Changing a nanobody against a Prochlorococcus protein

The target, a predicted phosphoribosyltransferase from Prochlorococcus: MRLLSWEEFNSCVQKIAYLCRDKDFSGVYGVPRGGLCLAVSISHILRIPFLQDPAPNSLVVDDVYETGLTLDTFREIPDVTAFVWLSKVECGWWNAIEVCAPEEWIVFPWEEPLFAKEEEEFYRLNRN

The starting nanobody, numbered sequentially along its chain: EVQLVESGGGVVQPGGSLRLSCAASGFTFSEYVMAWYRQAAGIERELIASINWLSYTKYVDSVKGRFTISRDNSENTMYLQMNSLRAEDTGLYYCARPVDSRGPLLYWGQGTLVTVSS

Structure prediction before any mutation:
Amino acid sequence: MRLLSWEEFNSCVQKIAYLCRDKDFSGVYGVPRGGLCLAVSISHILRIPFLQDPAPNSLVVDDVYETGLTLDTFREIPDVTAFVWLSKVECGWWNAIEVCAPEEWIVFPWEEPLFAKEEEEFYRLNRN
Amino acid sequence: EVQLVESGGGVVQPGGSLRLSCAASGFTFSEYVMAWYRQAAGIERELIASINWLSYTKYVDSVKGRFTISRDNSENTMYLQMNSLRAEDTGLYYCARPVDSRGPLLYWGQGTLVTVSS
């Protein structure tokens, strides 16, 4: 279990904002729920709308990419850009602040460690 | 309790069409990514199409242009329209609520058999 801090979150948001500074996005959409904290913060820093739905030329953000079952469904949106905090595989069409080991269980700063530990145990026991 | 019930399978000639349905219950269907998997004899199940809560879709290359996934959130139903069917499309087709790394548990239906034979 790897615990991410709010300080690391702020660094992540600042890095995404810096890397995206020259593109005039229509707004940012956070993939619920895990992407919502990133999206709110990026909306403020870049001064772009917080979107209820992704749109053409929008920034789509999420906390982690593993299989792409969710994020890849947004790939065909015209001129969409995708950013995640962590990617468990080498990046393809999306961008990541960090590529991490596939087996790591990540606990994000907005999550409760006790509940995250319970979720990890439940997920591993019920995975098929 | 989560339940996924597939229907619409059958025997069809090459070049034919079938429409599969997946009736979902026991969860808020409109909030989840849903997917179709297929399994040919002696092979592991493979993802063939997925659709998210905003109806954005993804397909594997082997079915792109021939299969169309869709959903009707008011009826808690997902569909797979299969056109231009080929012999290699023969298999057991499963409706699934797949697991993302941080998502809910993976659930499968019982499968519906599609046989493409001349």

The structures here are computed, so every effect on binding is a prediction rather than a measurement.

1. Problem: In the binder's CDR2 loop, Trp53 hydrogen-bonds to target Tyr29 and rests against Val31, Pro32 and Thr70. In CDR3, Pro98 touches target Leu69. Does W53T with P98A make this binder stickier? Solution: No, it is predicted to be far less sticky. No reliable binding arrangement emerges. Threonine probably cannot fill the space of the indole ring, though losing proline may also matter.

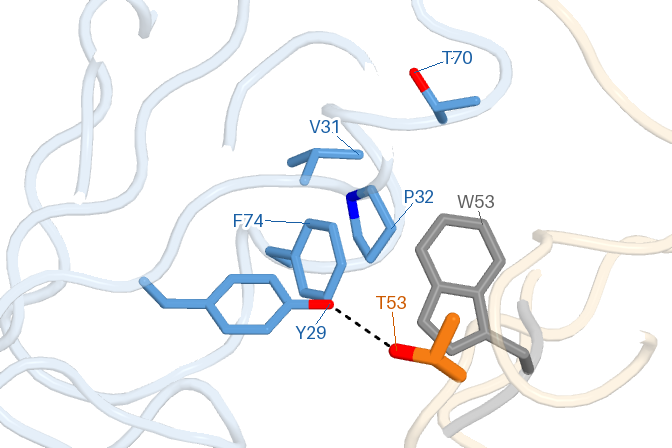
W53T beside target Tyr29, Val31 and Pro32, with the old side chain gray, the new one orange and target residues blue. Dashes in these pictures mark polar contacts in a single prediction; the description keeps to bonds found in a majority of the models.

2. Problem: Ser50 of CDR2 grazes target Leu69 and Thr73, and binder Thr57 grazes Thr73 too. What would you expect S50G with T57D to do to binding? Solution: Probably weaken it greatly. The binder's placement becomes uncertain, which such faint contacts do not explain.

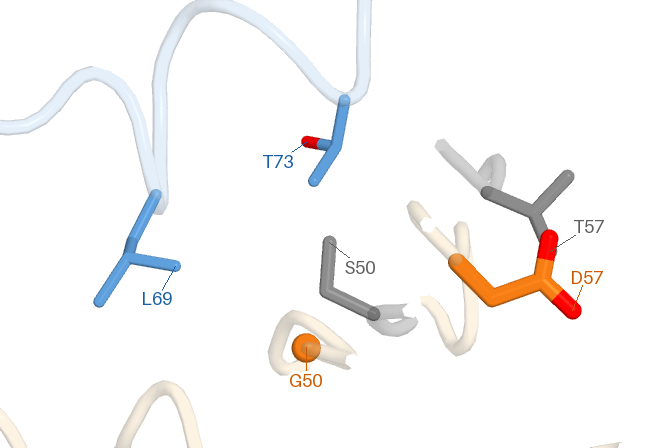
S50G and T57D near target Leu69 and Thr73.

3. Problem: Asn52 of CDR2 hydrogen-bonds to target Thr73 and touches Phe74. Arg102 of CDR3 lies against target Trp105, hydrogen-bonds to the Ile106 backbone and forms a salt bridge with Glu111. Can N52S with R102W be regarded as beneficial? Solution: No, the pair is predicted to be highly detrimental. No convincing complex forms. Serine may be too short, and tryptophan cannot supply arginine's charge.

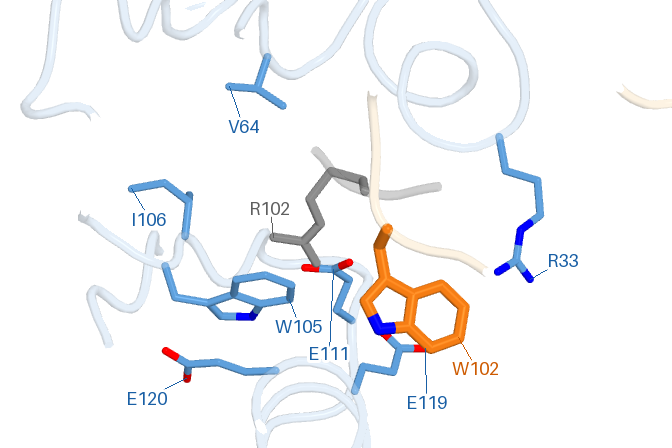
R102W, overlaid on the earlier pose, near target Trp105, Ile106 and Glu111.

4. Problem: Leu105 of CDR3 contacts target Phe122 and Asn126, while binder Asn52 bonds to target Thr73. Does N52L with L105V make the binder stickier? Solution: No, far less sticky in the model. It finds no clear seat, perhaps because leucine lacks the hydrogen-bonding amide, valine has less reach, or both.

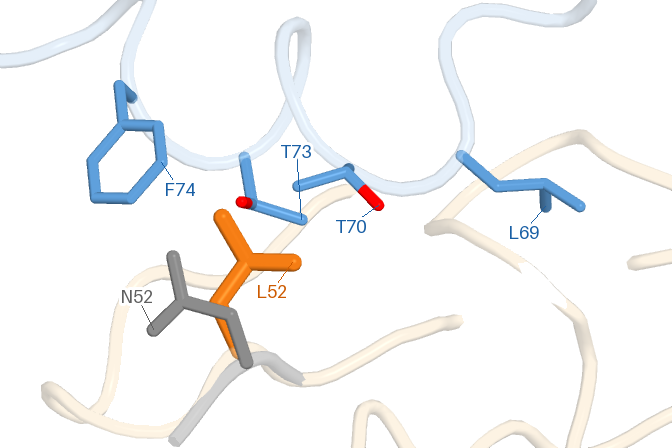
N52L, overlaid on the earlier pose, near target Thr73 and Phe74.

5. Problem: Leu54 of CDR2 touches target Tyr29, Asp53 and Pro54, and binder Arg102 pairs with target Glu111. What should L54W with R102K do to binding? Solution: Probably weaken it sharply. The new contacts cannot be trusted. Lysine keeps the charge but lacks arginine's flat, multiply bonding head, and tryptophan may crowd its site.

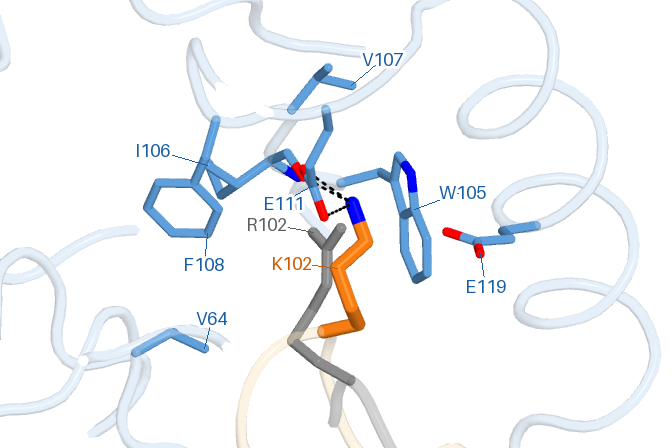
R102K near target Trp105, Ile106 and Glu111.

6. Problem: Tyr56 of CDR2 nestles among target Pro54, Thr73, Phe74 and Ile77. Is Y56S beneficial for engaging the target? Solution: No, it is computed to be very detrimental. This change alone leaves the docking unresolved, suggesting that the largely nonpolar patch needs a big side chain over it.

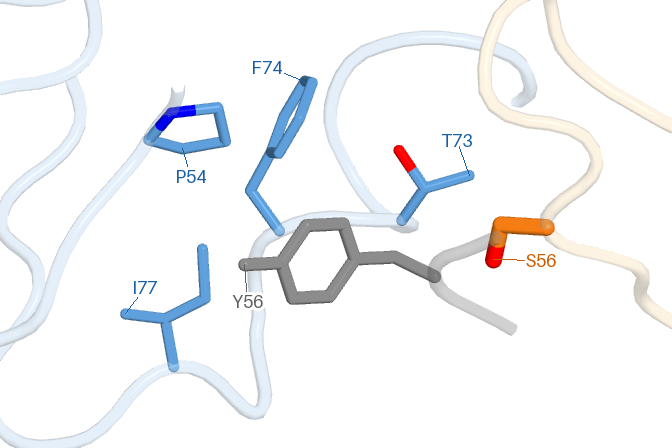
Y56S among target Pro54, Thr73, Phe74 and Ile77.

7. Problem: Val33 of CDR1 touches target Thr70, and Lys58 of CDR2 sits near the target's similarly charged Arg75. Does V33Y with K58N make the binder stickier? Solution: No, predicted stickiness falls steeply. No dependable fit remains. Tyrosine's bulk may outweigh any relief of repulsion, but the two effects are not separated.

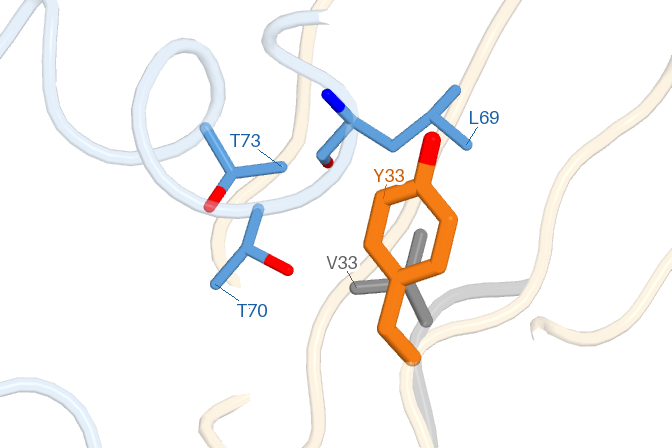
V33Y near target Leu69, Thr70 and Thr73.

8. Problem: Binder Arg102 engages target Trp105, Ile106 and Glu111. What would you expect from R102M alone? Solution: Probably much weaker binding. The complex is no longer well defined. Methionine is long but offers neither the salt bridge nor the hydrogen bond to the backbone, so arginine's polar head appears important.

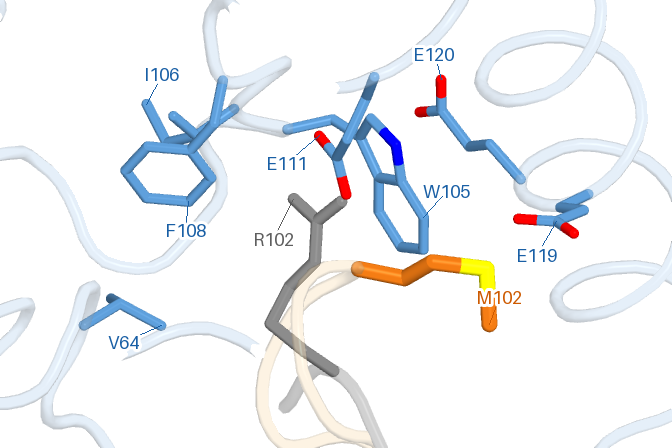
R102M near target Trp105, Ile106 and Glu111.

9. Problem: Binder Tyr56 covers the patch around target Phe74, while Ser101 of CDR3 only brushes target Val64, Glu66 and Tyr123. Can Y56N with S101H be called beneficial? Solution: No, it is strongly detrimental in the prediction. The binder has no settled position. As in step 6, losing the ring could suffice, leaving histidine's effect unknown.

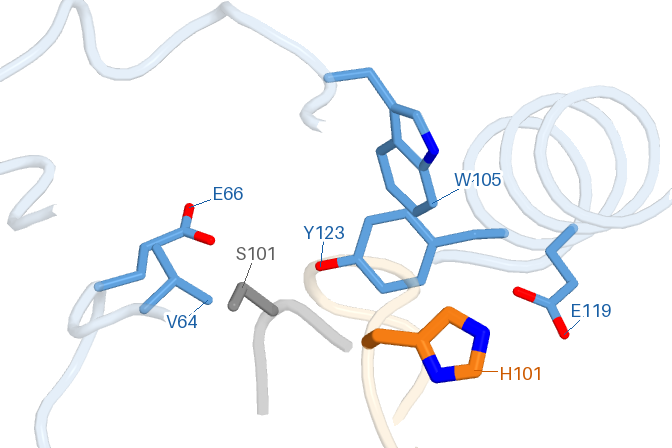
S101H, overlaid on the earlier pose, near target Val64, Glu66 and Tyr123.

10. Problem: Binder Asn52 sits against target Thr73 and Phe74, hydrogen-bonding to the former. Does N52Q make the binder stickier? Solution: No, it is expected to be far less sticky. Its placement is unreliable even with the amide kept, so one extra methylene probably spoils a close fit.

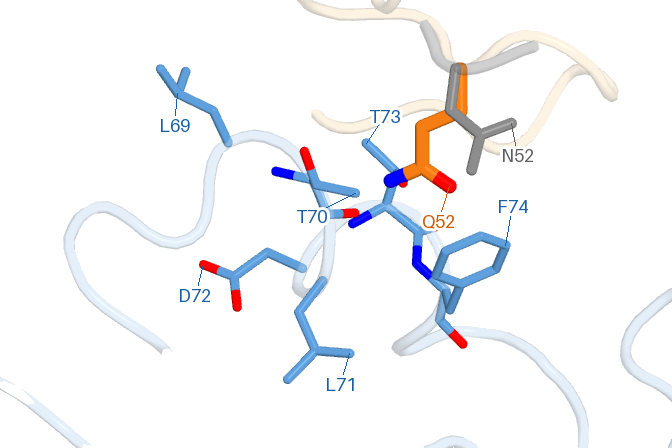
N52Q, overlaid on the earlier pose, near target Thr70, Thr73 and Phe74.

11. Problem: Binder Trp53 bonds to target Tyr29 and covers Val31 and Pro32, while Val99 of CDR3 skims target Thr67, Leu69 and Tyr123. What might W53M with V99H do to binding? Solution: Probably weaken it severely. No credible arrangement appears. A flexible nonpolar chain may be a poor substitute for a hydrogen-bonding ring, although histidine could share the blame.

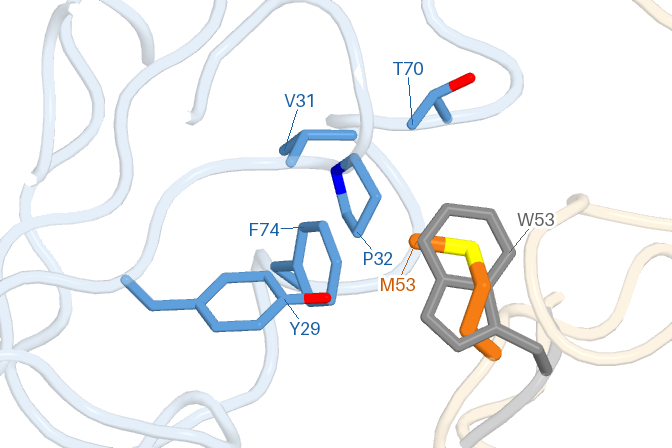
W53M near target Tyr29, Val31 and Pro32.

12. Problem: Binder Tyr56 meets target Pro54, Thr73, Phe74 and Ile77. Is Y56F, which removes only its hydroxyl, beneficial? Solution: No, it is predicted to be highly detrimental. The docking becomes uncertain. The hydroxyl seems to matter, but it has no identified hydrogen bond to the target, so the contacts do not explain why.

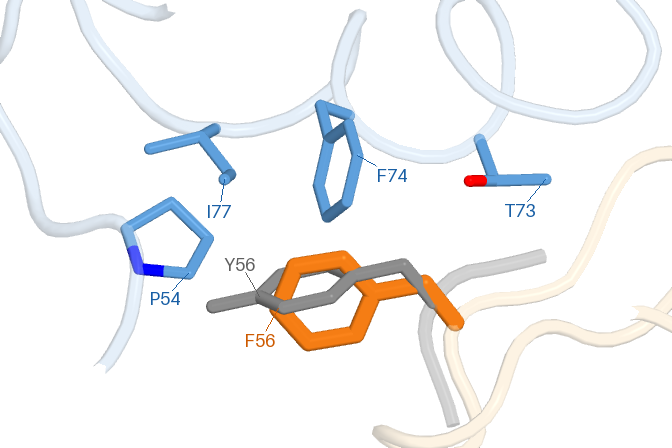
Y56F among target Pro54, Thr73, Phe74 and Ile77.

13. Problem: Gly103 of CDR3 has no lasting contact with the target. Does G103Y make the binder stickier? Solution: Yes, it is predicted to be stickier, and becomes the best design so far. Tyr103 lies against target Trp105 and hydrogen-bonds to the Ile106 backbone. Binder Arg102 trades its contact with target Trp105 for Phe108. Framework Leu47 now touches target Leu69, binder Lys58 touches target Thr73, and binder Asp100 loses its hydrogen bond to target Thr70. The added aromatic surface plausibly outweighs the losses.

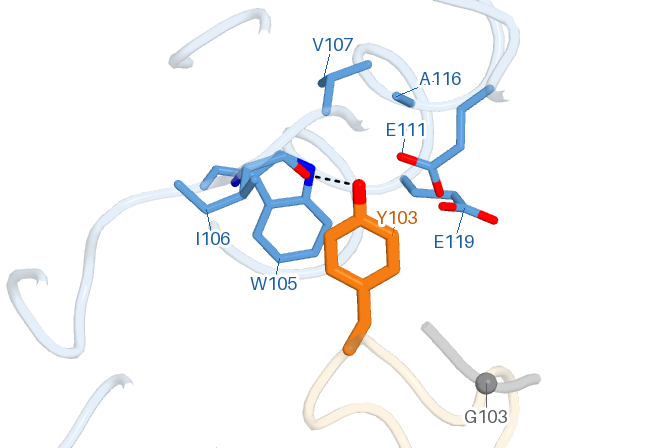
G103Y near target Trp105 and Ile106, with the old binder overlaid on the new pose.

14. Problem: Binder Lys58 now touches target Asp72 and Thr73 near Arg75, while Asp100 of CDR3 has no steady partner. What would you expect K58R with D100S to do to binding? Solution: Probably strengthen it, and both changes join G103Y in the best design so far. Arg58 keeps those neighbors and adds a salt bridge to target Glu76, whereas Ser100 makes no stable contact. The bridge is the likelier cause, but neither change is tested alone.

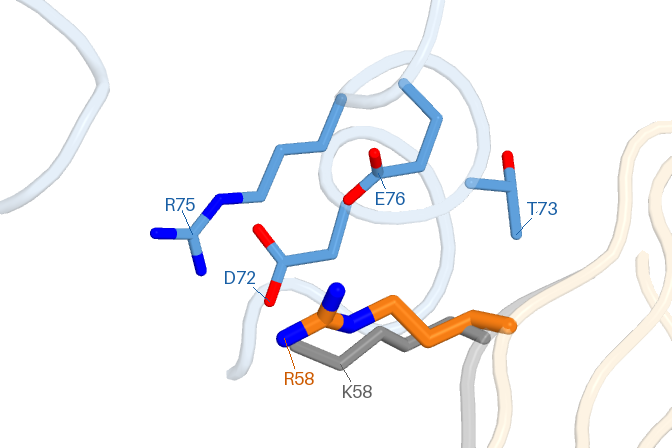
K58R near target Asp72, Thr73, Arg75 and Glu76.

15. Problem: Pro104 of CDR3 rests on target Glu66, Thr67 and Tyr123. Can P104G be regarded as beneficial? Solution: No, it is predicted to be about neutral, so proline stays. The Gly104 backbone hydrogen-bonds to target Glu66, and binder Tyr103 regains its bond to target Ile106, absent after step 14. These bonds may offset the lost packing.

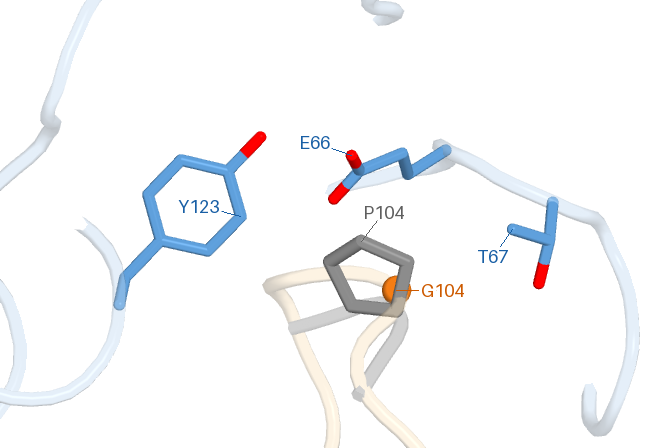
P104G near target Glu66, Thr67 and Tyr123.

16. Problem: Binder Leu54 touches target Asp53 and Pro54, and binder Tyr103 leans on target Trp105. Does L54F with Y103V make the binder stickier? Solution: No, far less sticky in the model. Phe54 adds a contact with target Tyr29, but Val103 merely grazes target Glu119. Among other shifts, binder Pro104 reaches target Trp105 and binder Leu105 leaves target Asn126. Losing the tyrosine probably hurts, given step 13, though phenylalanine may contribute.

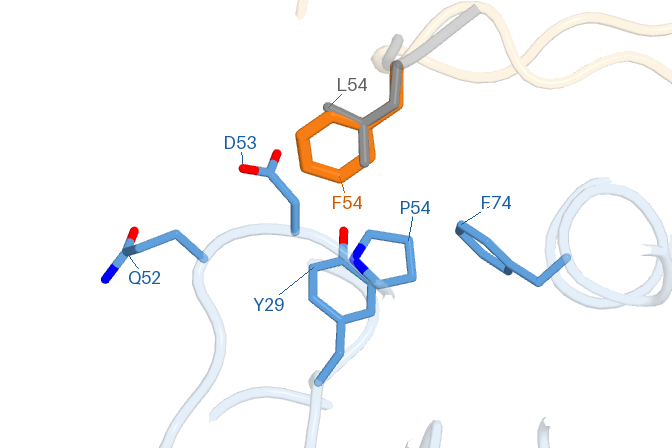
L54F near target Tyr29, Asp53 and Pro54.

17. Problem: Binder Tyr56 still covers the target's Phe74 patch, and binder Leu105 touches target Phe122, Tyr123 and Asn126. What should Y56N with L105M do to binding? Solution: Probably weaken it greatly. No trustworthy complex results, as with every other replacement of Tyr56, so methionine need not be responsible.

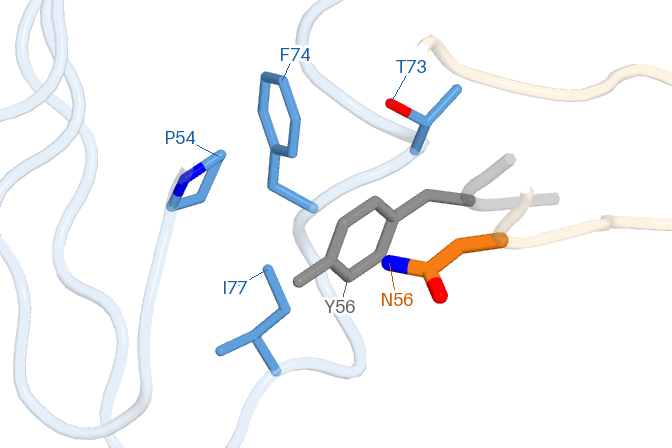
Y56N among target Pro54, Thr73, Phe74 and Ile77.

18. Problem: Binder Trp53 retains its bond to target Tyr29 and its contacts with Val31, Pro32 and Thr70. Is W53S beneficial? Solution: No, it is computed to be very detrimental. The binder cannot be placed reliably, probably because serine is too small to replace the indole's packing or reach its bonding partner.

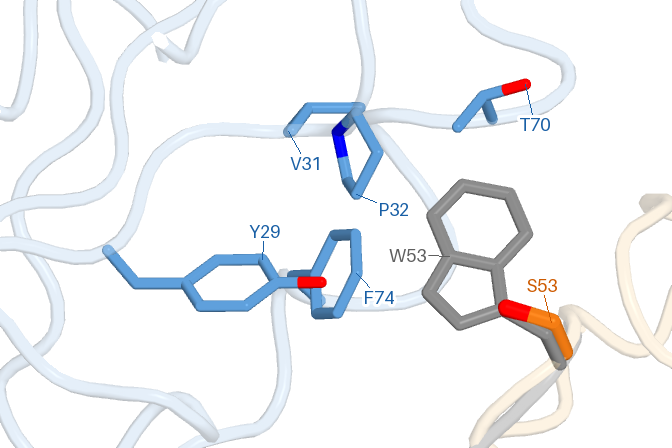
W53S, overlaid on the earlier pose, near target Tyr29, Val31 and Pro32.

The best design overall comes from step 14 and carries K58R, D100S and G103Y. It is predicted to bind far better than the start, with moderate confidence in its modelled interface.

Its sequence: EVQLVESGGGVVQPGGSLRLSCAASGFTFSEYVMAWYRQAAGIERELIASINWLSYTRYVDSVKGRFTISRDNSENTMYLQMNSLRAEDTGLYYCARPVSSRYPLLYWGQGTLVTVSS

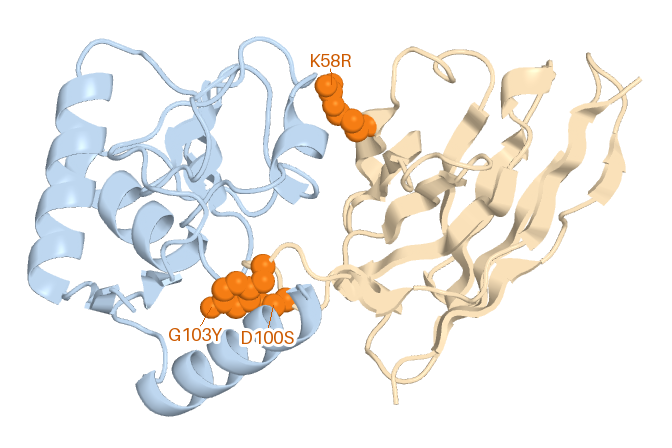
The final complex, with the target pale blue, the binder pale orange and the K58R, D100S and G103Y side chains as orange spheres.

What, then, does this target want? In CDR2, the predictions favor a short amide at 52 for target Thr73, tryptophan at 53 for target Tyr29, Val31 and Pro32, and tyrosine at 56 for the patch around target Phe74. In CDR3, they favor arginine at 102 for target Glu111 and the Ile106 backbone, and tyrosine at 103 against target Trp105. Arginine at 58, reaching target Glu76, also looks useful, though it is tested only alongside D100S.

The predictions argue against shrinking binder Trp53 or Tyr56, or removing the charged head of Arg102. Even the conservative N52Q and Y56F fare badly. They favor keeping these anchors intact and adding contacts beside them.